Minibinder designs against a mobilization protein from Alphaproteobacteria

Target sequence: MPNLPTATAKKSPNERRAVLEAQRARLDLRIRALTAQERERSRREDARAKIILGGALLAFFRREPVAARALVPRLLPLVAERDRDLVARFFENSG

Starting binder: MSKREKIVNIIKKIMDKEELTPEEEELFNEFKEIFEKQGFDVEDSLEGLFLFYFAVSIYDEYDLDKEELEENVKELGEVMKKIAEENQ

The predicted pose of the binder on its target:
């Protein structure tokens, strides 16, 4: 219903719309950048968590050979097939 | 073959006391320095070699850059040191 803001200058409805569309596009780009940043942070946190927990678990199994003998054979089928032999070799030699 | 697959083969050769090809040596040395800077013995310690395998595998899986790997290996070194101190 209102055509032009009375108190502002003489922007047409088309000019108003173009300004709003530019603002929306700029916000969309900012949201995409923030989303990418959050995904990158999550990726780095996941990698760090896996490396640290894997190291701690290795240290635990080396301390606890009875636990390792009981648990490692049950865990090996869950290891990716391509890595299974190598992982088995590491634990066979720990003891 | 992927970088992970090449590293697995290199590790198997090291465990079997086989010679590495020049290409395998170059790849191994590319990453070895990162671990040795944090005190890991990649060549003569089974624990060090496994941690090398594990960290490099995650580096490849997550497509990290070398700086990210260095940060993680540094933190791994700090954690492993704490664990060693607690075990007496």

All structures and binding effects here were computed rather than measured, and may be mistaken.

1. Met15Arg + Glu61Val. In the starting binder, Met15 lay against target Arg89 and Phe90, while Glu61 only grazed target Lys50. The model rated this design much less likely to bind and could not place it reliably. Arginine may have been repelled by Arg89, though the two mutations were not separated.

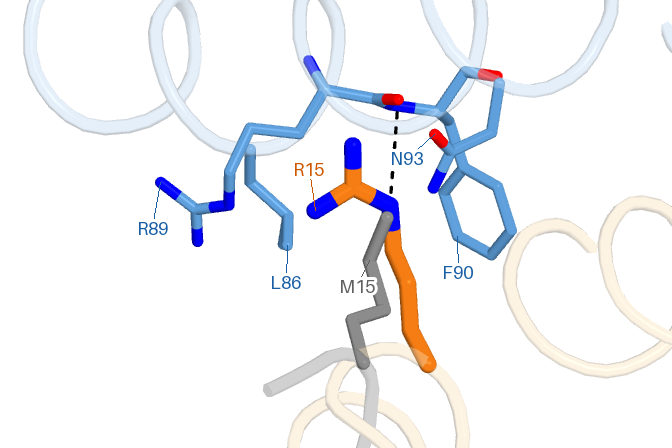
Met15Arg near target Leu86, Arg89 and Phe90, with the old side chain gray, the new one orange and target residues blue. Dashes in these pictures mark polar contacts in a single prediction; the text follows the consensus of the predictions, so the two can differ.

2. Arg4Lys + Leu46Lys + Tyr53Phe. Arg4 formed a salt bridge with target Asp83, Leu46 touched target Phe90 and Asn93, and Tyr53 hydrogen-bonded to Asp83 while contacting target Leu86 and Phe90. Predicted binding became more likely, and this design became the parent. Lys4 kept the bridge, Lys46 hydrogen-bonded to the target's Arg89 backbone, and Phe53 retained the nonpolar contacts. The tyrosine hydroxyl seemed dispensable, but no single mutation could be credited.

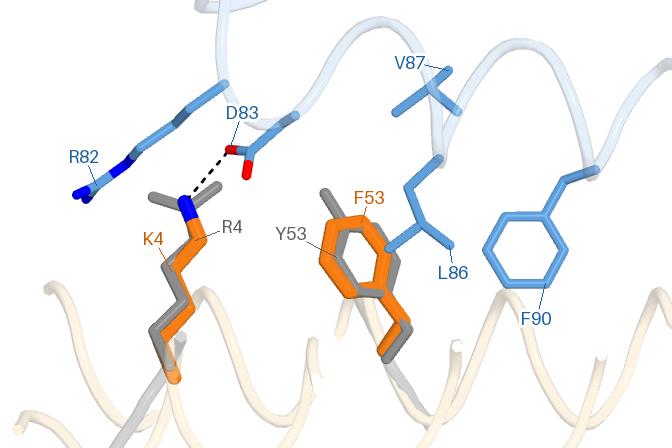
Tyr53Phe and Arg4Lys with target Arg82, Asp83, Leu86 and Phe90.

3. Glu47His + Ala55Tyr + Leu76Lys. Glu47 paired with target Arg62 and touched target Leu58. Ala55 met target Ile51, and Leu76 met both Ile51 and Ile52. By the model, binding was far less likely. No dependable complex emerged, perhaps because the design removed an acid, added bulk and put a charge against nonpolar side chains all at once.

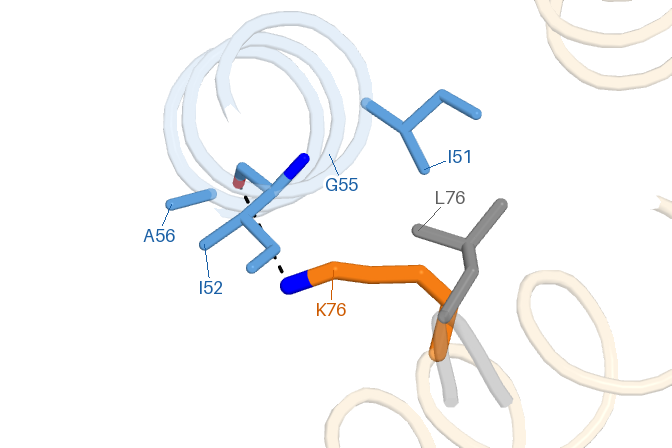
Leu76Lys beside target Ile51, Ile52 and Gly55.

4. Ile58Val + Asp63Asn. Ile58, in binder helix 3, contacted target Ala47, Lys50 and Ile51, and loop residue Asp63 had a backbone hydrogen bond with target Arg43. The design was more likely to bind, by the model, and replaced the parent. Val58 still reached Ala47 and Ile51, and Asn63 kept the hydrogen bond. These similar contacts did not explain the gain.

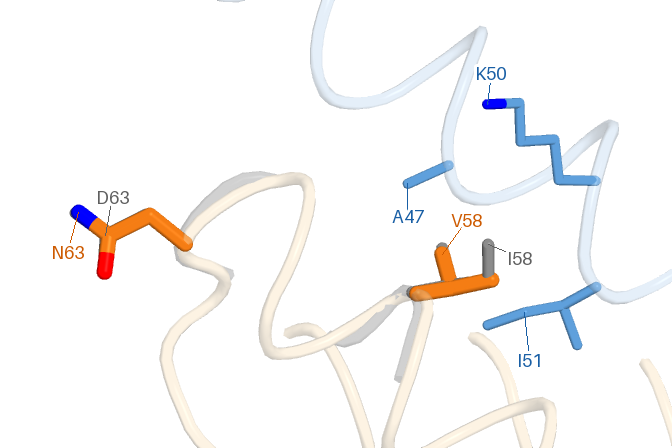
Ile58Val and Asp63Asn, with target Ala47, Lys50 and Ile51.

5. Phe50Trp + Tyr62Asp + Glu75Gln. Phe50 nestled against target Leu58, Phe90 and Phe91. Tyr62 lay along target Arg43, Asp46, Ala47 and Lys50, and Glu75 paired with target Arg48 beside Ile52. The predicted likelihood of binding was about unchanged, so the parent was kept. Trp50 additionally reached target Val87, Asp62 made no lasting contact, and Gln75 touched only Ile52. The larger ring may have offset the losses.

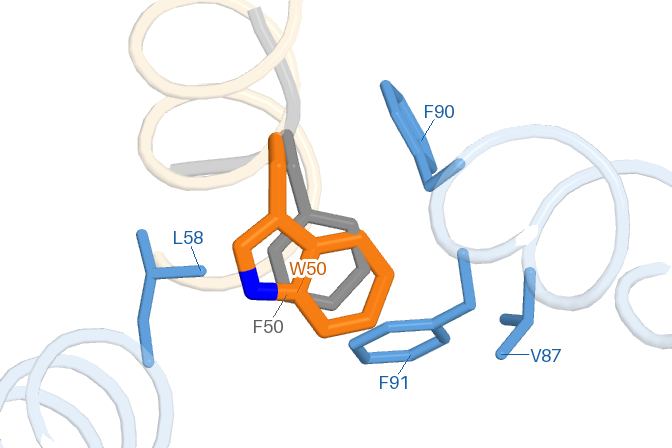
Phe50Trp among target Leu58, Val87, Phe90 and Phe91.

6. Lys12Leu + Phe54Tyr + Glu61Asp. Lys12 touched target Leu86, Phe54 rested on target Lys50, Ile51 and Gly54, and Glu61 formed a salt bridge with Lys50. The model judged the result much less likely to bind. Leu12 and Tyr54 kept their contacts, and Tyr54 added a hydrogen bond to the Lys50 backbone. However, the shorter Asp61 lost its bridge and binder Lys46 lost its hydrogen bond, either of which could have contributed.

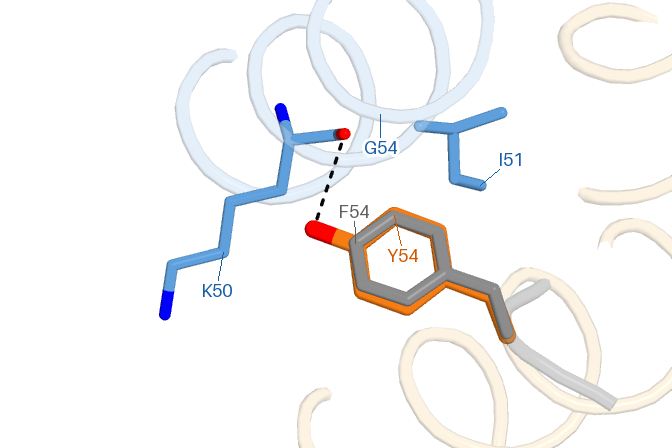
Phe54Tyr beside target Lys50, Ile51 and Gly54.

7. Lys12Leu + Met15Phe + Ala55Phe. The original residues contacted target Leu86, the Arg89 and Phe90 pair, and Ile51, respectively. Modelled binding became far less likely, with no trustworthy arrangement of the two chains. Rigid rings may have crowded sites that suited flexible methionine and small alanine.

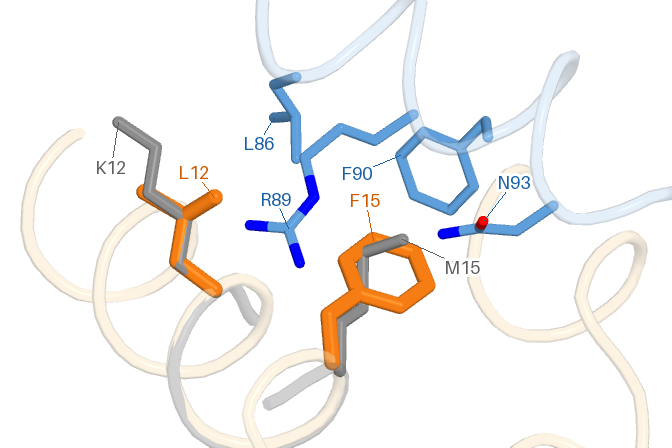
Met15Phe and Lys12Leu near target Leu86, Arg89 and Phe90.

8. Leu49Met + Val58Ala. Leu49 touched target Phe90, and Val58 spanned target Ala47 and Ile51. This pair left the binder much less likely to bind in the model. Met49 still met Phe90, but Ala58 no longer reached Ala47, and binder Lys46 lost its target contacts. Alanine may have been too small to fill the site.

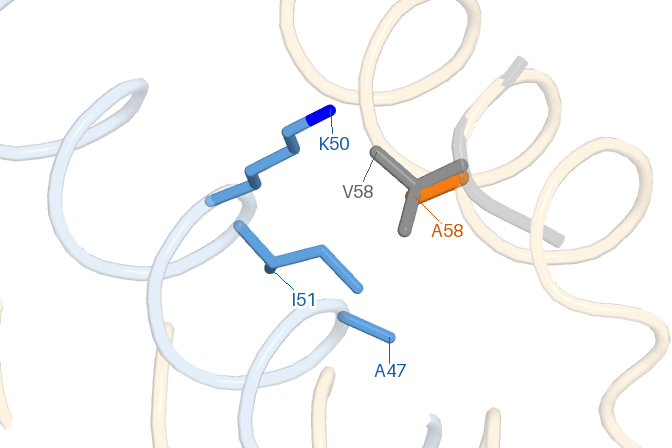
Val58Ala with target Ala47, Lys50 and Ile51.

9. Tyr62Phe. Besides lying along target Arg43, Asp46, Ala47 and Lys50, Tyr62 hydrogen-bonded to Lys50 and, through the backbone, to Arg43. Removing its hydroxyl made predicted binding far less likely. Phe62 kept everything except the Lys50 hydrogen bond. A wholly nonpolar ring may suit this charged patch poorly, though the bond was not always essential: design 5 held level with Asp62 and other mutations.

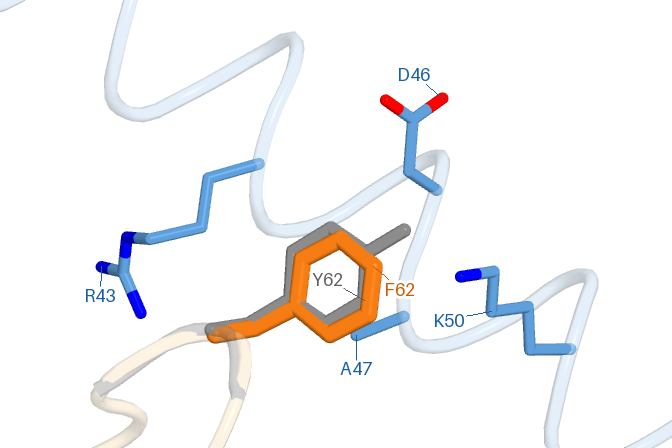
Tyr62Phe against target Arg43, Asp46, Ala47 and Lys50.

10. Leu76Lys. Leu76, in binder helix 4, sat against target Ile51 and Ile52. By the model, the design was much less likely to bind, and its position on the target was unresolved. Burying a charge against the isoleucines was the probable cost, and this mutation alone could have accounted for design 3.

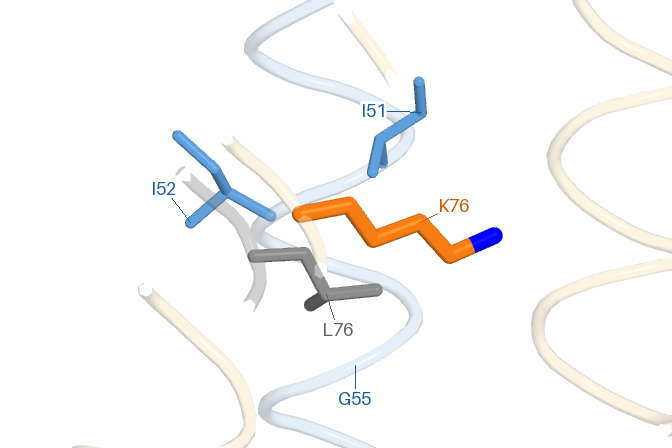
Leu76Lys facing target Ile51, Ile52 and Gly55.

11. Glu68Met. Glu68 formed a salt bridge with target Arg43, although it also lay near the like-charged target Glu40. The model found this design less likely to bind. Met68 touched target Arg44 and made no bridge, suggesting that attraction to Arg43 had outweighed repulsion from Glu40.

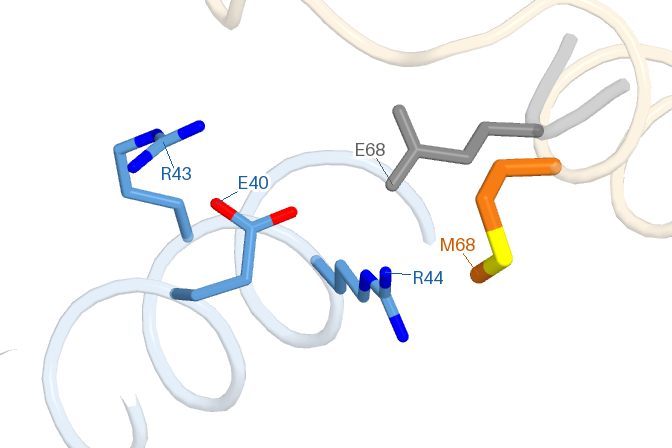
Glu68Met near target Glu40, Arg43 and Arg44.

12. Leu51Ala + Leu76Asp. Leu51 contacted target Leu58, and Leu76 covered target Ile51 and Ile52. Binding was predicted to be far less likely, and no reliable complex formed. Alongside design 10, this suggested that position 76 tolerated neither sign of charge, although shortening Leu51 may also have mattered.

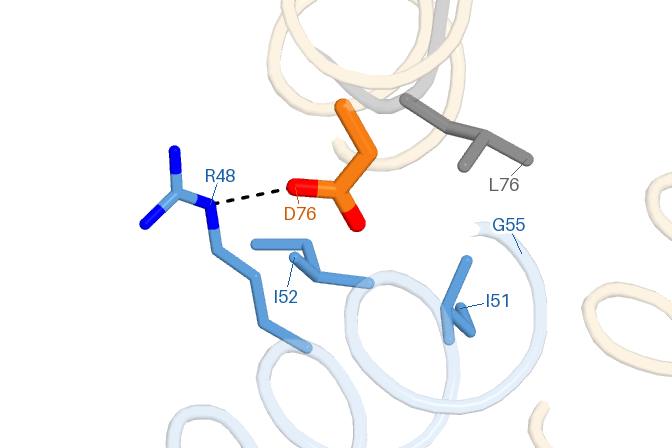
Leu76Asp near target Arg48, Ile51 and Ile52.

13. Glu47Gln + Ala55Leu. Glu47 touched target Leu58 and formed a salt bridge with target Arg62, while Ala55 met target Ile51. The design came out less likely to bind, by the model. Gln47 stayed beside Arg62 without the charge pairing, and Leu55 still touched Ile51 as surrounding contacts shifted. The lost bridge or the added bulk could have been responsible.

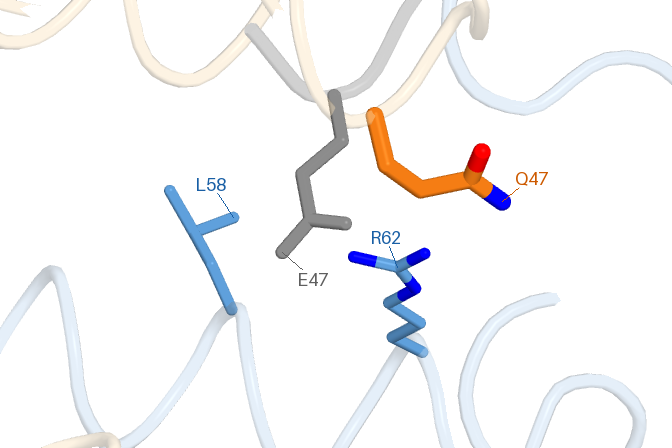
Glu47Gln with target Leu58 and Arg62.

14. Phe50Tyr + Leu64Ile + Glu68Arg. Phe50 contacted target Leu58, Phe90 and Phe91, Leu64 touched target Ala47, and Glu68 paired with target Arg43. The computed chance of binding fell sharply. Tyr50 lost Phe91, while Ile64 and Arg68 both met target Arg44, and the salt bridges of binder Glu47 and Glu61 disappeared. Repulsion between Arg68 and Arg44 was one plausible cause.

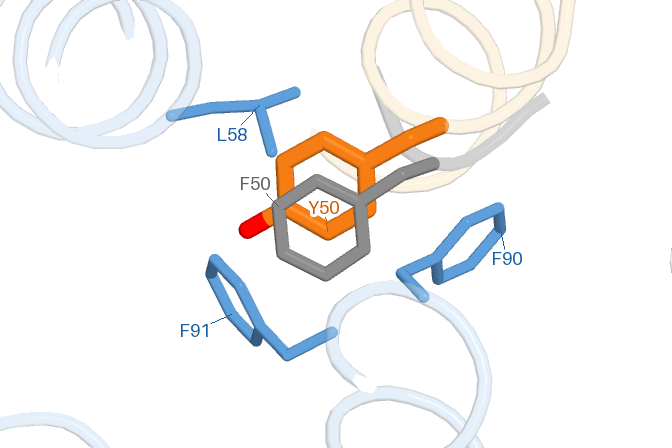
Phe50Tyr among target Leu58, Phe90 and Phe91.

15. Lys4Arg + Val58Leu + Glu75Ala. Lys4 paired with target Asp83, Val58 touched target Ala47 and Ile51, and Glu75 bridged to target Arg48 beside Ile52. The model made this design much less likely to bind. Arg4 kept its bridge, Leu58 traded Ala47 for target Lys50, and Ala75 retained only Ile52. Design 5 had lost the Arg48 bridge without a net cost, so leucine's different shape may have shared the blame.

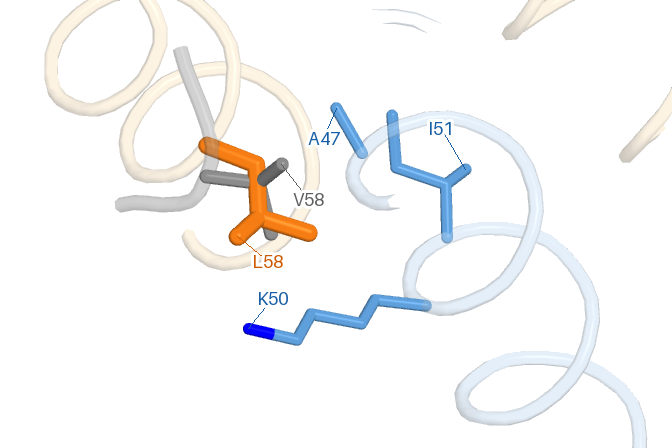
Val58Leu with target Ala47, Lys50 and Ile51.

16. Phe53Leu + Glu68Gly + Glu75Met. Phe53 lay against target Asp83, Leu86, Val87 and Phe90, while the glutamates paired with target Arg43 and Arg48. Binding was far less likely, by the model, which found no convincing placement. Losing the ring and both acids probably weakened separate parts of the interface, and glycine may have loosened binder helix 4.

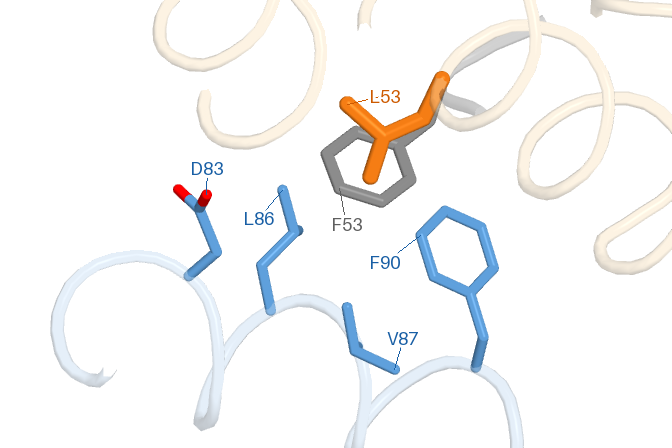
Phe53Leu near target Asp83, Leu86, Val87 and Phe90.

17. Glu68Arg. This reversed the charge of the residue that paired with target Arg43 near Glu40. The design was predicted to be much less likely to bind. Arg68 lay against the like-charged target Arg44, binder Tyr62 lost its backbone bond to Arg43, and binder Leu64 left target Ala47. The drop exceeded that for neutral methionine, consistent with repulsion adding to the lost bridge.

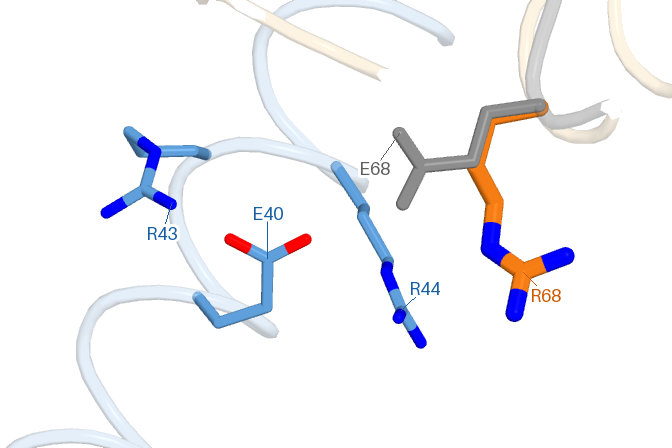
Glu68Arg near target Glu40, Arg43 and Arg44.

18. Phe54Asn. Phe54 rested on target Lys50, Ile51 and Gly54. By the model, this design was more likely to bind, and it became the parent. Asn54 gave up the ring's contacts and hydrogen-bonded to the Lys50 backbone, while binder Phe50 now reached Gly54. Tyr54 had made a bond to the same backbone in design 6, so asparagine's smaller size may have mattered too, though that design carried other mutations.

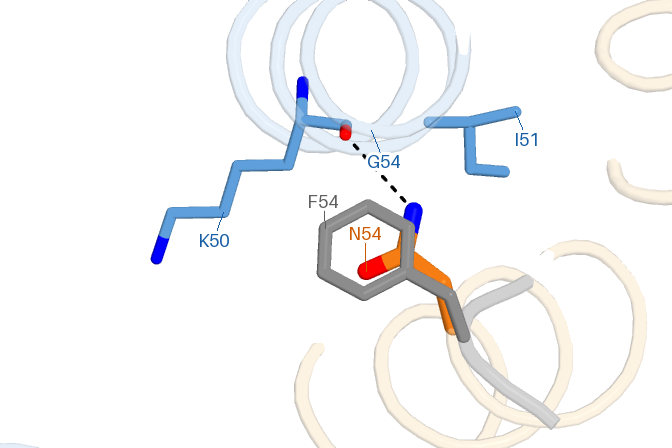
Phe54Asn beside target Lys50, Ile51 and Gly54.

Design 18 was the best overall and, by the model, far more likely to bind than the starting binder, with a confidently predicted interface. It carried Arg4Lys + Leu46Lys + Tyr53Phe + Phe54Asn + Ile58Val + Asp63Asn.

Final binder: MSKKEKIVNIIKKIMDKEELTPEEEELFNEFKEIFEKQGFDVEDSKEGLFLFFNAVSVYDEYNLDKEELEENVKELGEVMKKIAEENQ

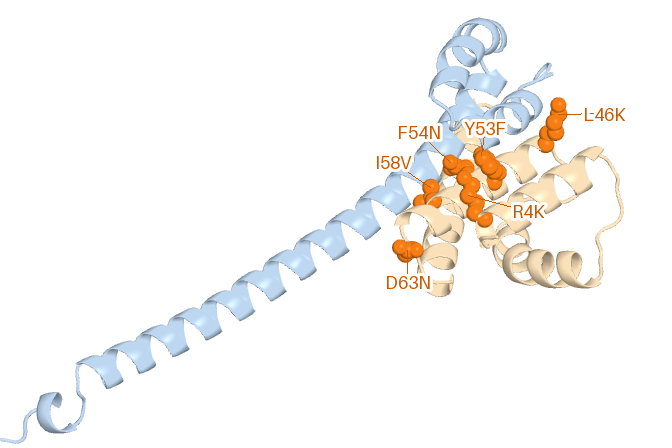
The final complex, with the target pale blue, the binder pale orange and side chains that differ from the start as orange spheres.

The predictions favored nonpolar side chains over the target's hydrophobic surface. Binder Leu76 covered target Ile51 and Ile52, and designs with a charge there fared very badly. Aromatic residues at binder positions 50 and 53, supported by Met15, covered the patch formed by target Leu58, Leu86, Val87, Phe90 and Phe91. Close to the target helix running from Ala47 to Gly54, modest size was favored: asparagine at binder position 54, alanine at 55 and valine at 58. The preferences at 15, 53, 55 and 58 rested only on combined mutations.

Around these patches, the predictions favored acidic and polar partners for the target's basic residues. The clearest cases were binder Glu68 opposite target Arg43 and binder Tyr62 hydrogen-bonding to target Lys50. Binder Glu47, Glu61 and Glu75 paired with target Arg62, Lys50 and Arg48, respectively, but were never tested alone. The main things to avoid were a charge at binder position 76, a neutral or especially a positive residue at 68, phenylalanine at 62 and, less certainly, bulk at 55.